Nanobody variants against a Variovorax DUF4224 protein

The target was a DUF4224 domain-containing protein from Variovorax, or possibly one domain of it.

Target sequence: MPMTLLNRLCCAQLPLKIDDQSDIEKCDVLRAAQLIEADLPPVLHQRGRTVYSGQATVMRVTAKGQFAAKQHR

Starting nanobody: QVQLVESGGGLVQAGGSLRLSCAASGFISSIVLIAWFRRAPGKEREFVAAIMLSSGSTFYTDSVKGRFTISRDHAKNTVSLQMNSLRPEDTAVYYCATKLLSDLDIYWGQGTRVTVSA

Folding the sequences together gives this model.
């Protein structure tokens, strides 16, 4: 759930490095939705699969993200 | 340039169903994800659902989980949002959006209107 991750990020010390592929996908979605600012690793196509090639780093939760997190609590 | 065209909106009674489609053209091999957002009158655009095109992973906002299903049709390069058990609060303009490889910008469709009457 990307909204569950957003709530965790609001309470976390940032910047925060994210290694888990599923969580990096959620970061990609949250960044696309403009709820966080994050540096995303390159996306690679290997043998028909897409993988994130490294860590994501979440730099901050935006004002829009803070508001969305409050609405979701 | 990537183009996204939404379709399938309309008027439906509460409890009913609609299926929205997002047809993508241009740079299709570079698409990382397709997402649906919605904007209700007087509100900001909010996230509804997303699908990661390579992994097939799906994500939903809590208010639609269990009622909406996002899926893709590889043969037609489309992504659909099946919306079941519709409620008046689902009334909004629904937008599809995408992100491309190595591109930080989000590309938006023009939107399709969904009205759910009590």
């Amino acid at each position: 759930m990307p909204m569950t991750l957003l709530n965790r990020l609001c309470c976390a010390q940032l910047p925060l490095k994210i290694d888990d592929q599923s969580d990096i996908e959620k970061c990609d979605v949250l960044r696309a939705a403009q709820l966080i600012e994050a540096d995303l690793p390159p996306v690679l196509h290997q043998r028909g699969r897409t993988v994130y090639s490294g860590q994501a780093t979440v730099m901050r939760v935006t004002a829009k993200g803070q508001f969305a997190a409050k609405q979701h609590r | 340039q990537v183009q996204l065209v939404e379709s399938g909106g309309g008027l439906v009674q509460a409890g009913g169903s609609l299926r929205l489609s997002c047809a993508a053209s241009g740079f299709i091999s570079s698409i990382v994800l397709i997402a649906w957002f919605r904007r209700a009158p007087g509100k900001e655009r909010e996230f509804v659902a997303a699908i990661m095109l390579s992994s097939g992973s799906t994500f939903y906002t809590d208010s639609v989980k269990g009622r909406f299903t996002i899926s893709r049709d590889h043969a037609k390069n489309t992504v659909s949002l099946q919306m079941n058990s519709l409620r008046p609060e689902d009334t909004a303009v629904y937008y599809c959006a995408t992100k491309l490889l190595s591109d930080l910008d989000i590309y938006w469709g023009q939107g399709t209107r969904v009205t759910v009457s009590a």

The site on the target combined a helical stretch from E25 to A33 with strand residues including L40, V43, H45 and T50 to Y52. The target's N-terminal M1 and P2 and its helical K64 and H72 also belonged to it. Residues are numbered sequentially along each chain, not by an antibody scheme.

All structures and outcomes here were computed rather than measured, and real binding may differ. Each design was built on, and compared with, the best one so far, called the template.

1. M to N at position 52 and F to M at position 59, both in CDR2, were predicted to impair binding severely. In the template, M52 lay against target E25, and F59 spread over target P2, E25, K26 and V29. The variant could not be placed reliably, so its contacts were unknown. Loss of nonpolar surface over the helix was a plausible cause, but neither replacement was tested alone.

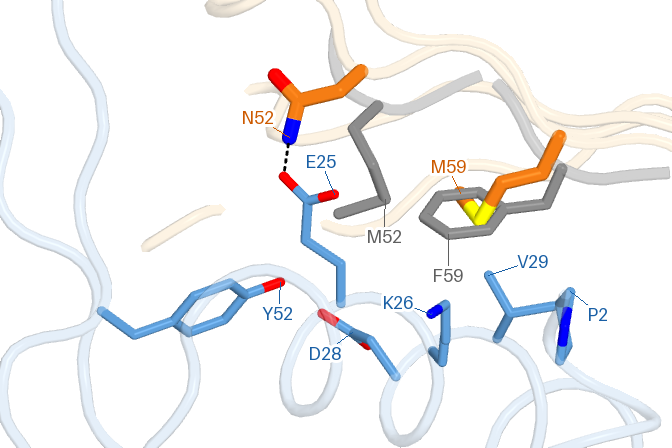
M to N at 52 and F to M at 59 near target P2, E25, K26 and V29, with old side chains gray, new ones orange and target residues blue. The close-ups each come from a single predicted structure, whose polar contacts are dashed; the text goes by what most predictions agree on, which may be fewer bonds.

2. Within CDR3, the L to N change at position 101 greatly increased predicted affinity. Leucine had touched target V43 and H45, whereas asparagine stayed against V43 and hydrogen-bonded to its backbone. An amide can satisfy an exposed strand backbone as leucine cannot, which likely explained the gain. Elsewhere, binder F47 reached target M1 and binder M52 reached V29, while binder S54 lost its bond to the T50 backbone. This design became the template.

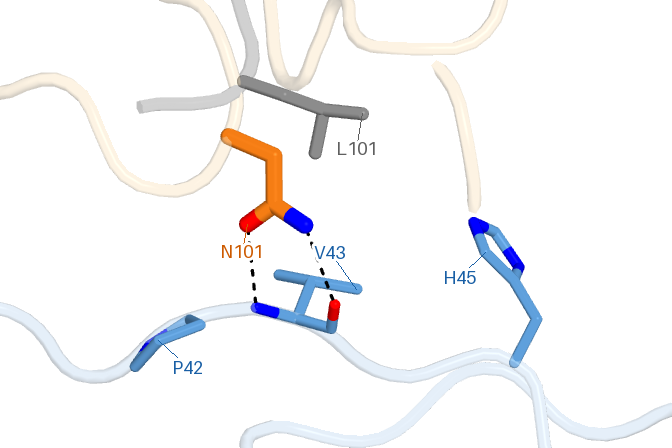
L to N at 101 beside target P42, V43 and H45.

3. L to T at position 33, N to S at 101 and L to K at 104 gave a large predicted regression from the template. L33 in CDR1 had rested on target D28 and A32, N101 had bonded to the V43 backbone, and L104 had held target R31 through side-chain contact and a backbone hydrogen bond. No dependable pose emerged. Serine may have been too short to replace the amide, though the three effects could not be separated.

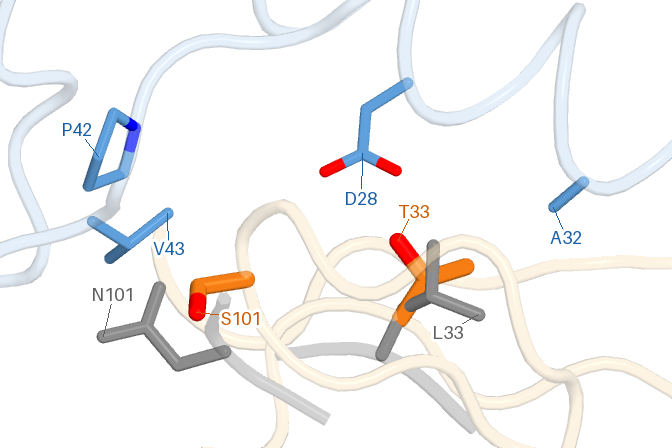
N to S at 101 and L to T at 33, with target D28, A32, P42 and V43.

4. The computed effect of S to D at position 54 was strongly unfavorable for binding. This CDR2 serine had sat against target T50, and with aspartate the binder's placement became uncertain. A carboxylate is costly to shield from water, and it may also have been unwelcome at a site already carrying the acidic E25 and D28.

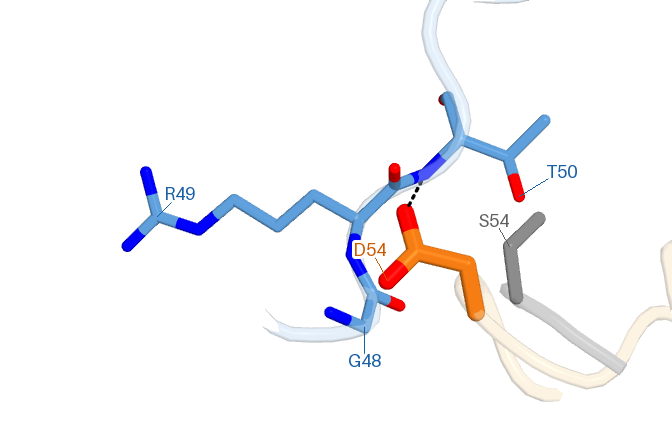
S to D at 54 beside target G48, R49 and T50.

5. F to Y at position 59, with D to T at 103, was predicted to improve binding. Tyrosine kept the ring's contacts with target P2, K26 and V29, gave up M1 and added a hydrogen bond to E25. Position 103 in CDR3 had no lasting contact as either residue. Binder E44 also met target K64, and binder L104 met L40. The new bond may have helped, as may the removal of a negative charge. Both replacements entered the template.

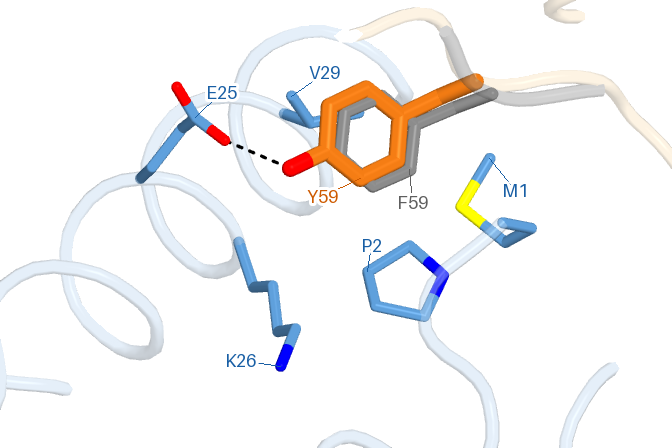
F to Y at 59 among target M1, P2, E25, K26 and V29.

6. Changing L to W at position 53, Y to F at 59 and I to L at 106 increased the binder's modelled affinity. The restored F59 lost the bond to target E25 and regained M1. Position 53 in CDR2 made no persistent contact before or after, and L106 in CDR3 only grazed target A32, where isoleucine had rested. Binder E44 and R45 both let go of target K64. These contacts did not explain the gain, but the tyrosine hydroxyl appeared dispensable. All three replacements were carried forward.

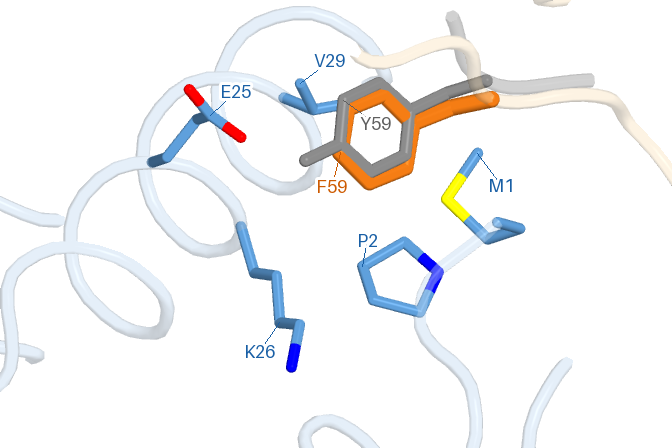
Y to F at 59 among target M1, P2, E25, K26 and V29.

7. S to F at position 55, K to R at 99 and L to M at 106 gave a predicted improvement on the template. In CDR2, F55 traded serine's hydrogen bond to target E25 for broad contact with E25, T50, V51 and Y52. In CDR3, R99 kept the salt bridge to target D28 and reached L40, although it approached the like-charged R31. M106 settled against target A32. A ring spanning helix and strand was an attractive explanation, but its share was not isolated. This design became the template.

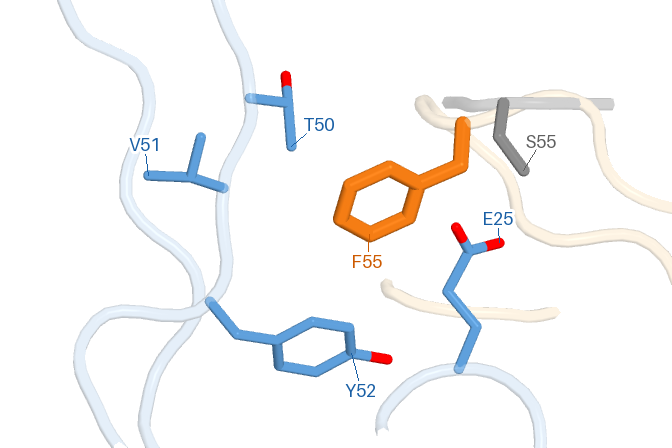
S to F at 55 with target E25, T50, V51 and Y52.

8. The expected effect of R to E at position 99 was strongly unfavorable for binding. Arginine had paired with target D28 while lying near R31. Glutamate reversed this, pairing with R31 while lying near D28, and it no longer touched target L40. Binder L33 also lost D28, and binder A50 lost V29. The new salt bridge apparently could not make up for the old one and its surrounding packing.

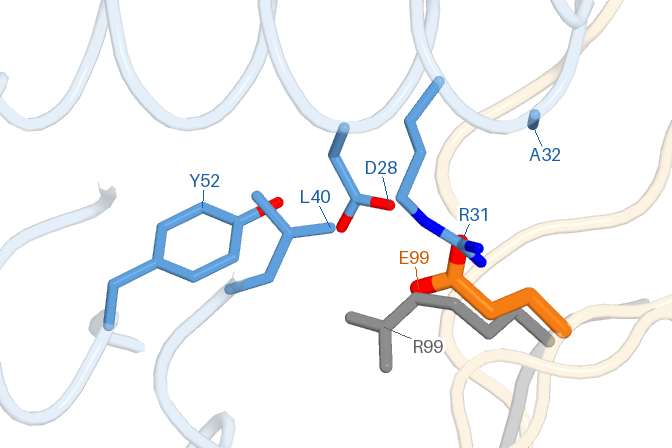
R to E at 99 near target D28, R31 and L40.

9. A to Y at position 50, together with L to F at 104, was predicted to weaken binding a great deal. The small A50 in CDR2 had fitted against target V29, and L104 had lain along target R31 and L40. The variant had no trustworthy bound arrangement. Crowding by a new ring seemed likely, especially where only a methyl group had been, but either replacement could have been responsible.

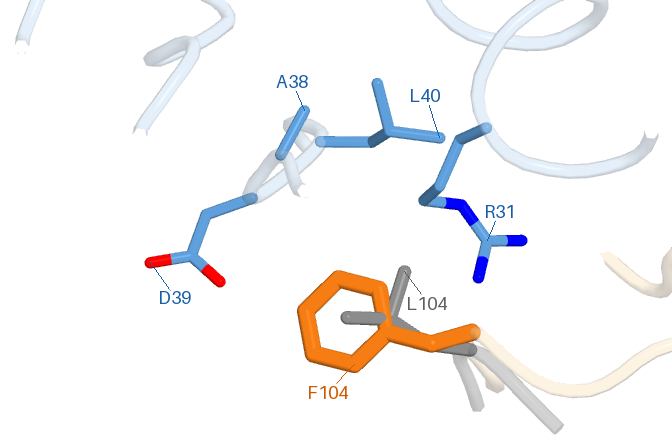
L to F at 104 beside target R31, A38, D39 and L40.

10. Within CDR1, the V to I change at position 32 did not appreciably alter predicted affinity. Both side chains touched target V43, so the extra carbon seemed to be accommodated without finding a new partner. The template kept valine.

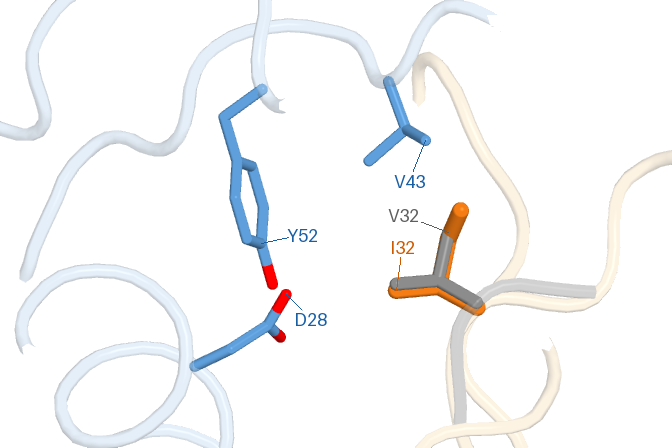
V to I at 32 with target D28, V43 and Y52.

11. M to K at position 52, S to T at 54 and R to V at 99 produced a steep computed regression from the template. M52 had lain across target E25 and D28, S54 against T50, and R99 against L40 while pairing with D28. The variant's contacts could not be established. Valine could not keep that salt bridge, a likely contributor, and putting lysine at a position facing the target's acids did not rescue the design.

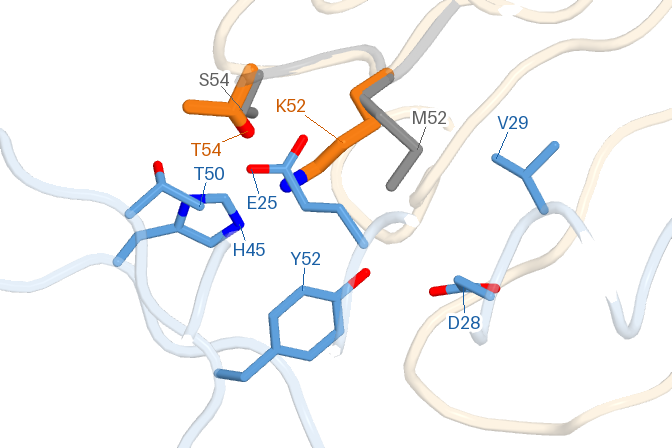
M to K at 52 and S to T at 54, laid onto the template's pose, with target E25, D28 and T50.

12. Together, L to G at position 33, F to N at 55 and F to L at 59 were predicted to be highly unfavorable for binding. G33 lost the contact with target D28. N55 made a backbone hydrogen bond to target E25 but gave up T50, V51 and Y52, while L59 kept V29 and exchanged P2 and K26 for M3. The binder shifted, and its framework lost contacts from F37 to target A33 and from F47 to M1 and V29. New backbone bonds elsewhere apparently did not offset the lost hydrophobic bulk.

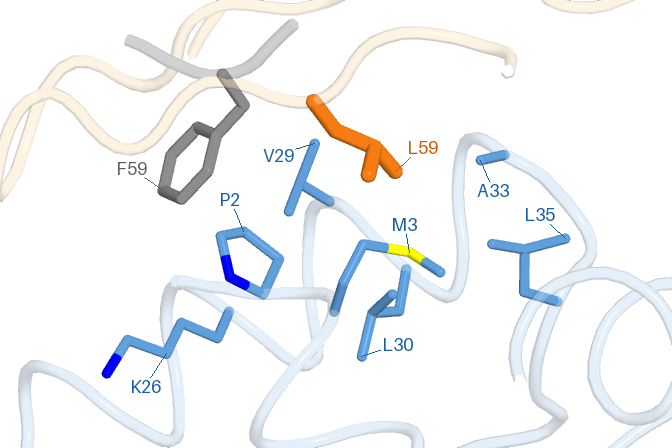
F to L at 59 near target P2, M3, K26 and V29.

13. L to K at position 104 made little or no difference to modelled binding. Leucine had contacted target R31 and L40 and bonded to R31 through its own backbone, whereas lysine only brushed R31. Those contacts therefore seemed to contribute little, and the loss in design 3 more likely involved position 33 or 101. Leucine stayed in the template.

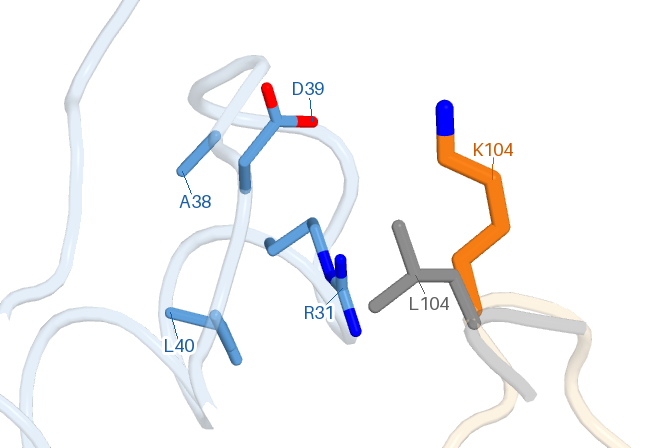
L to K at 104 beside target R31, A38, D39 and L40.

14. Changing N back to L at position 101 sharply decreased the binder's expected affinity. Leucine touched target V43 and H45 but could not supply the hydrogen bond to the V43 backbone. Binder A50, M52 and F55 also lost contact with target V29, D28 and V51, respectively, and new bonds from binder S29 and S54 did not compensate. This mirrored design 2 and supported the importance of the amide.

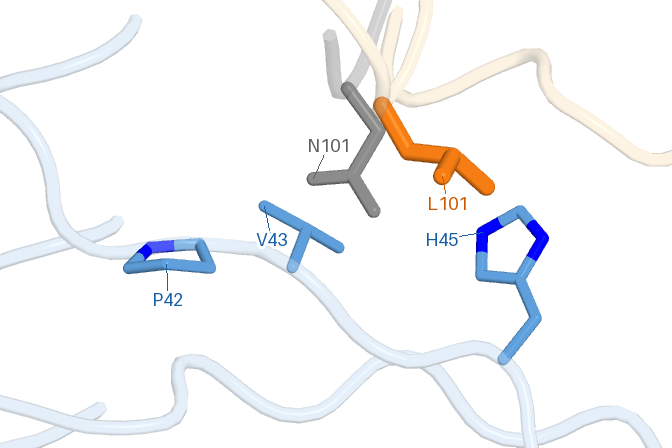
N to L at 101 beside target P42, V43 and H45.

15. V to T at position 32, S to M at 54 and N to T at 101 amounted to a large modelled regression from the template. T32 and T101 still touched target V43, and M54 still touched T50, but the bond to the V43 backbone was gone. Threonine's hydroxyl may have lacked the reach or geometry of asparagine's amide, although the other replacements could also have been costly.

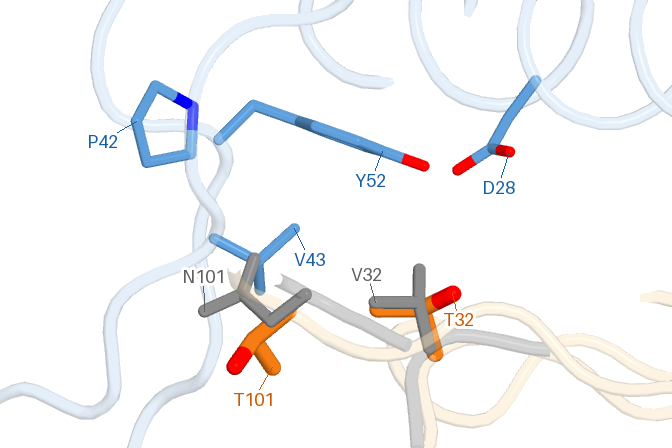
N to T at 101 and V to T at 32, with target D28, P42, V43 and Y52.

16. The combined effect of A to I at position 50, M to K at 52 and R to F at 99 was predicted to be very unfavorable for binding. In the template these positions met target V29, E25 and D28 on the helix, with R99 also reaching L40. No convincing complex was obtained. Added bulk at 50, a new charge at 52 and loss of the salt bridge at 99 were all plausible causes, and they could not be told apart.

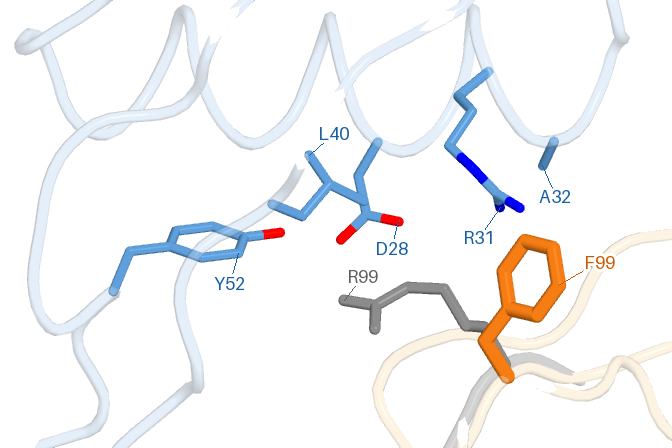
R to F at 99, laid onto the template's pose, near target D28, R31 and L40.

Design 7 was the best of the series and was predicted to bind far better than the start. It differed from the start by L to W at 53, S to F at 55, K to R at 99, L to N at 101, D to T at 103 and I to M at 106.

Final sequence: QVQLVESGGGLVQAGGSLRLSCAASGFISSIVLIAWFRRAPGKEREFVAAIMWSFGSTFYTDSVKGRFTISRDHAKNTVSLQMNSLRPEDTAVYYCATRLNSTLDMYWGQGTRVTVSA

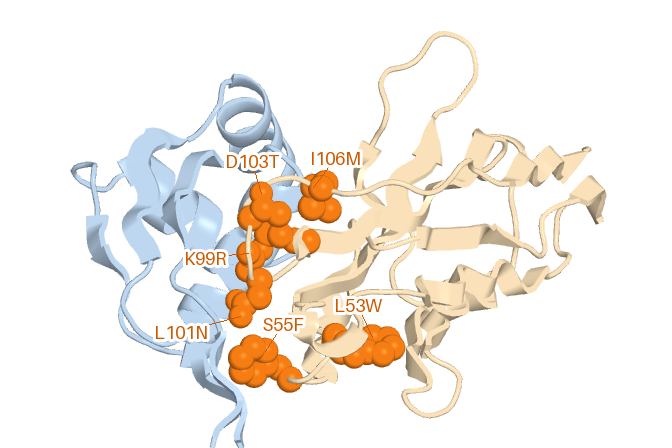
The whole final complex, with the target pale blue, the binder pale orange and side chains that differ from the start as orange spheres.

Against this target, the predictions most clearly favored two polar anchors in CDR3: asparagine at 101, bonding to the target's V43 backbone, and a long, positive side chain at 99, pairing with target D28. On the weaker evidence of combined replacements, they also favored hydrophobic cover around the target helix. That meant an aromatic ring at 59 over target P2, K26 and V29, phenylalanine at 55 reaching the T50 to Y52 strand, and retention of binder L33, M52 and a small residue at 50.

Isoleucine at 32 and lysine at 104 were tolerated without benefit. Taken singly, an acidic residue at 54 or 99 and leucine at 101 were the choices to avoid. The predictions also disfavored combinations that enlarged position 50, made 52 polar or charged, shortened 101 to serine or threonine, or stripped bulk from 33, 55 and 59.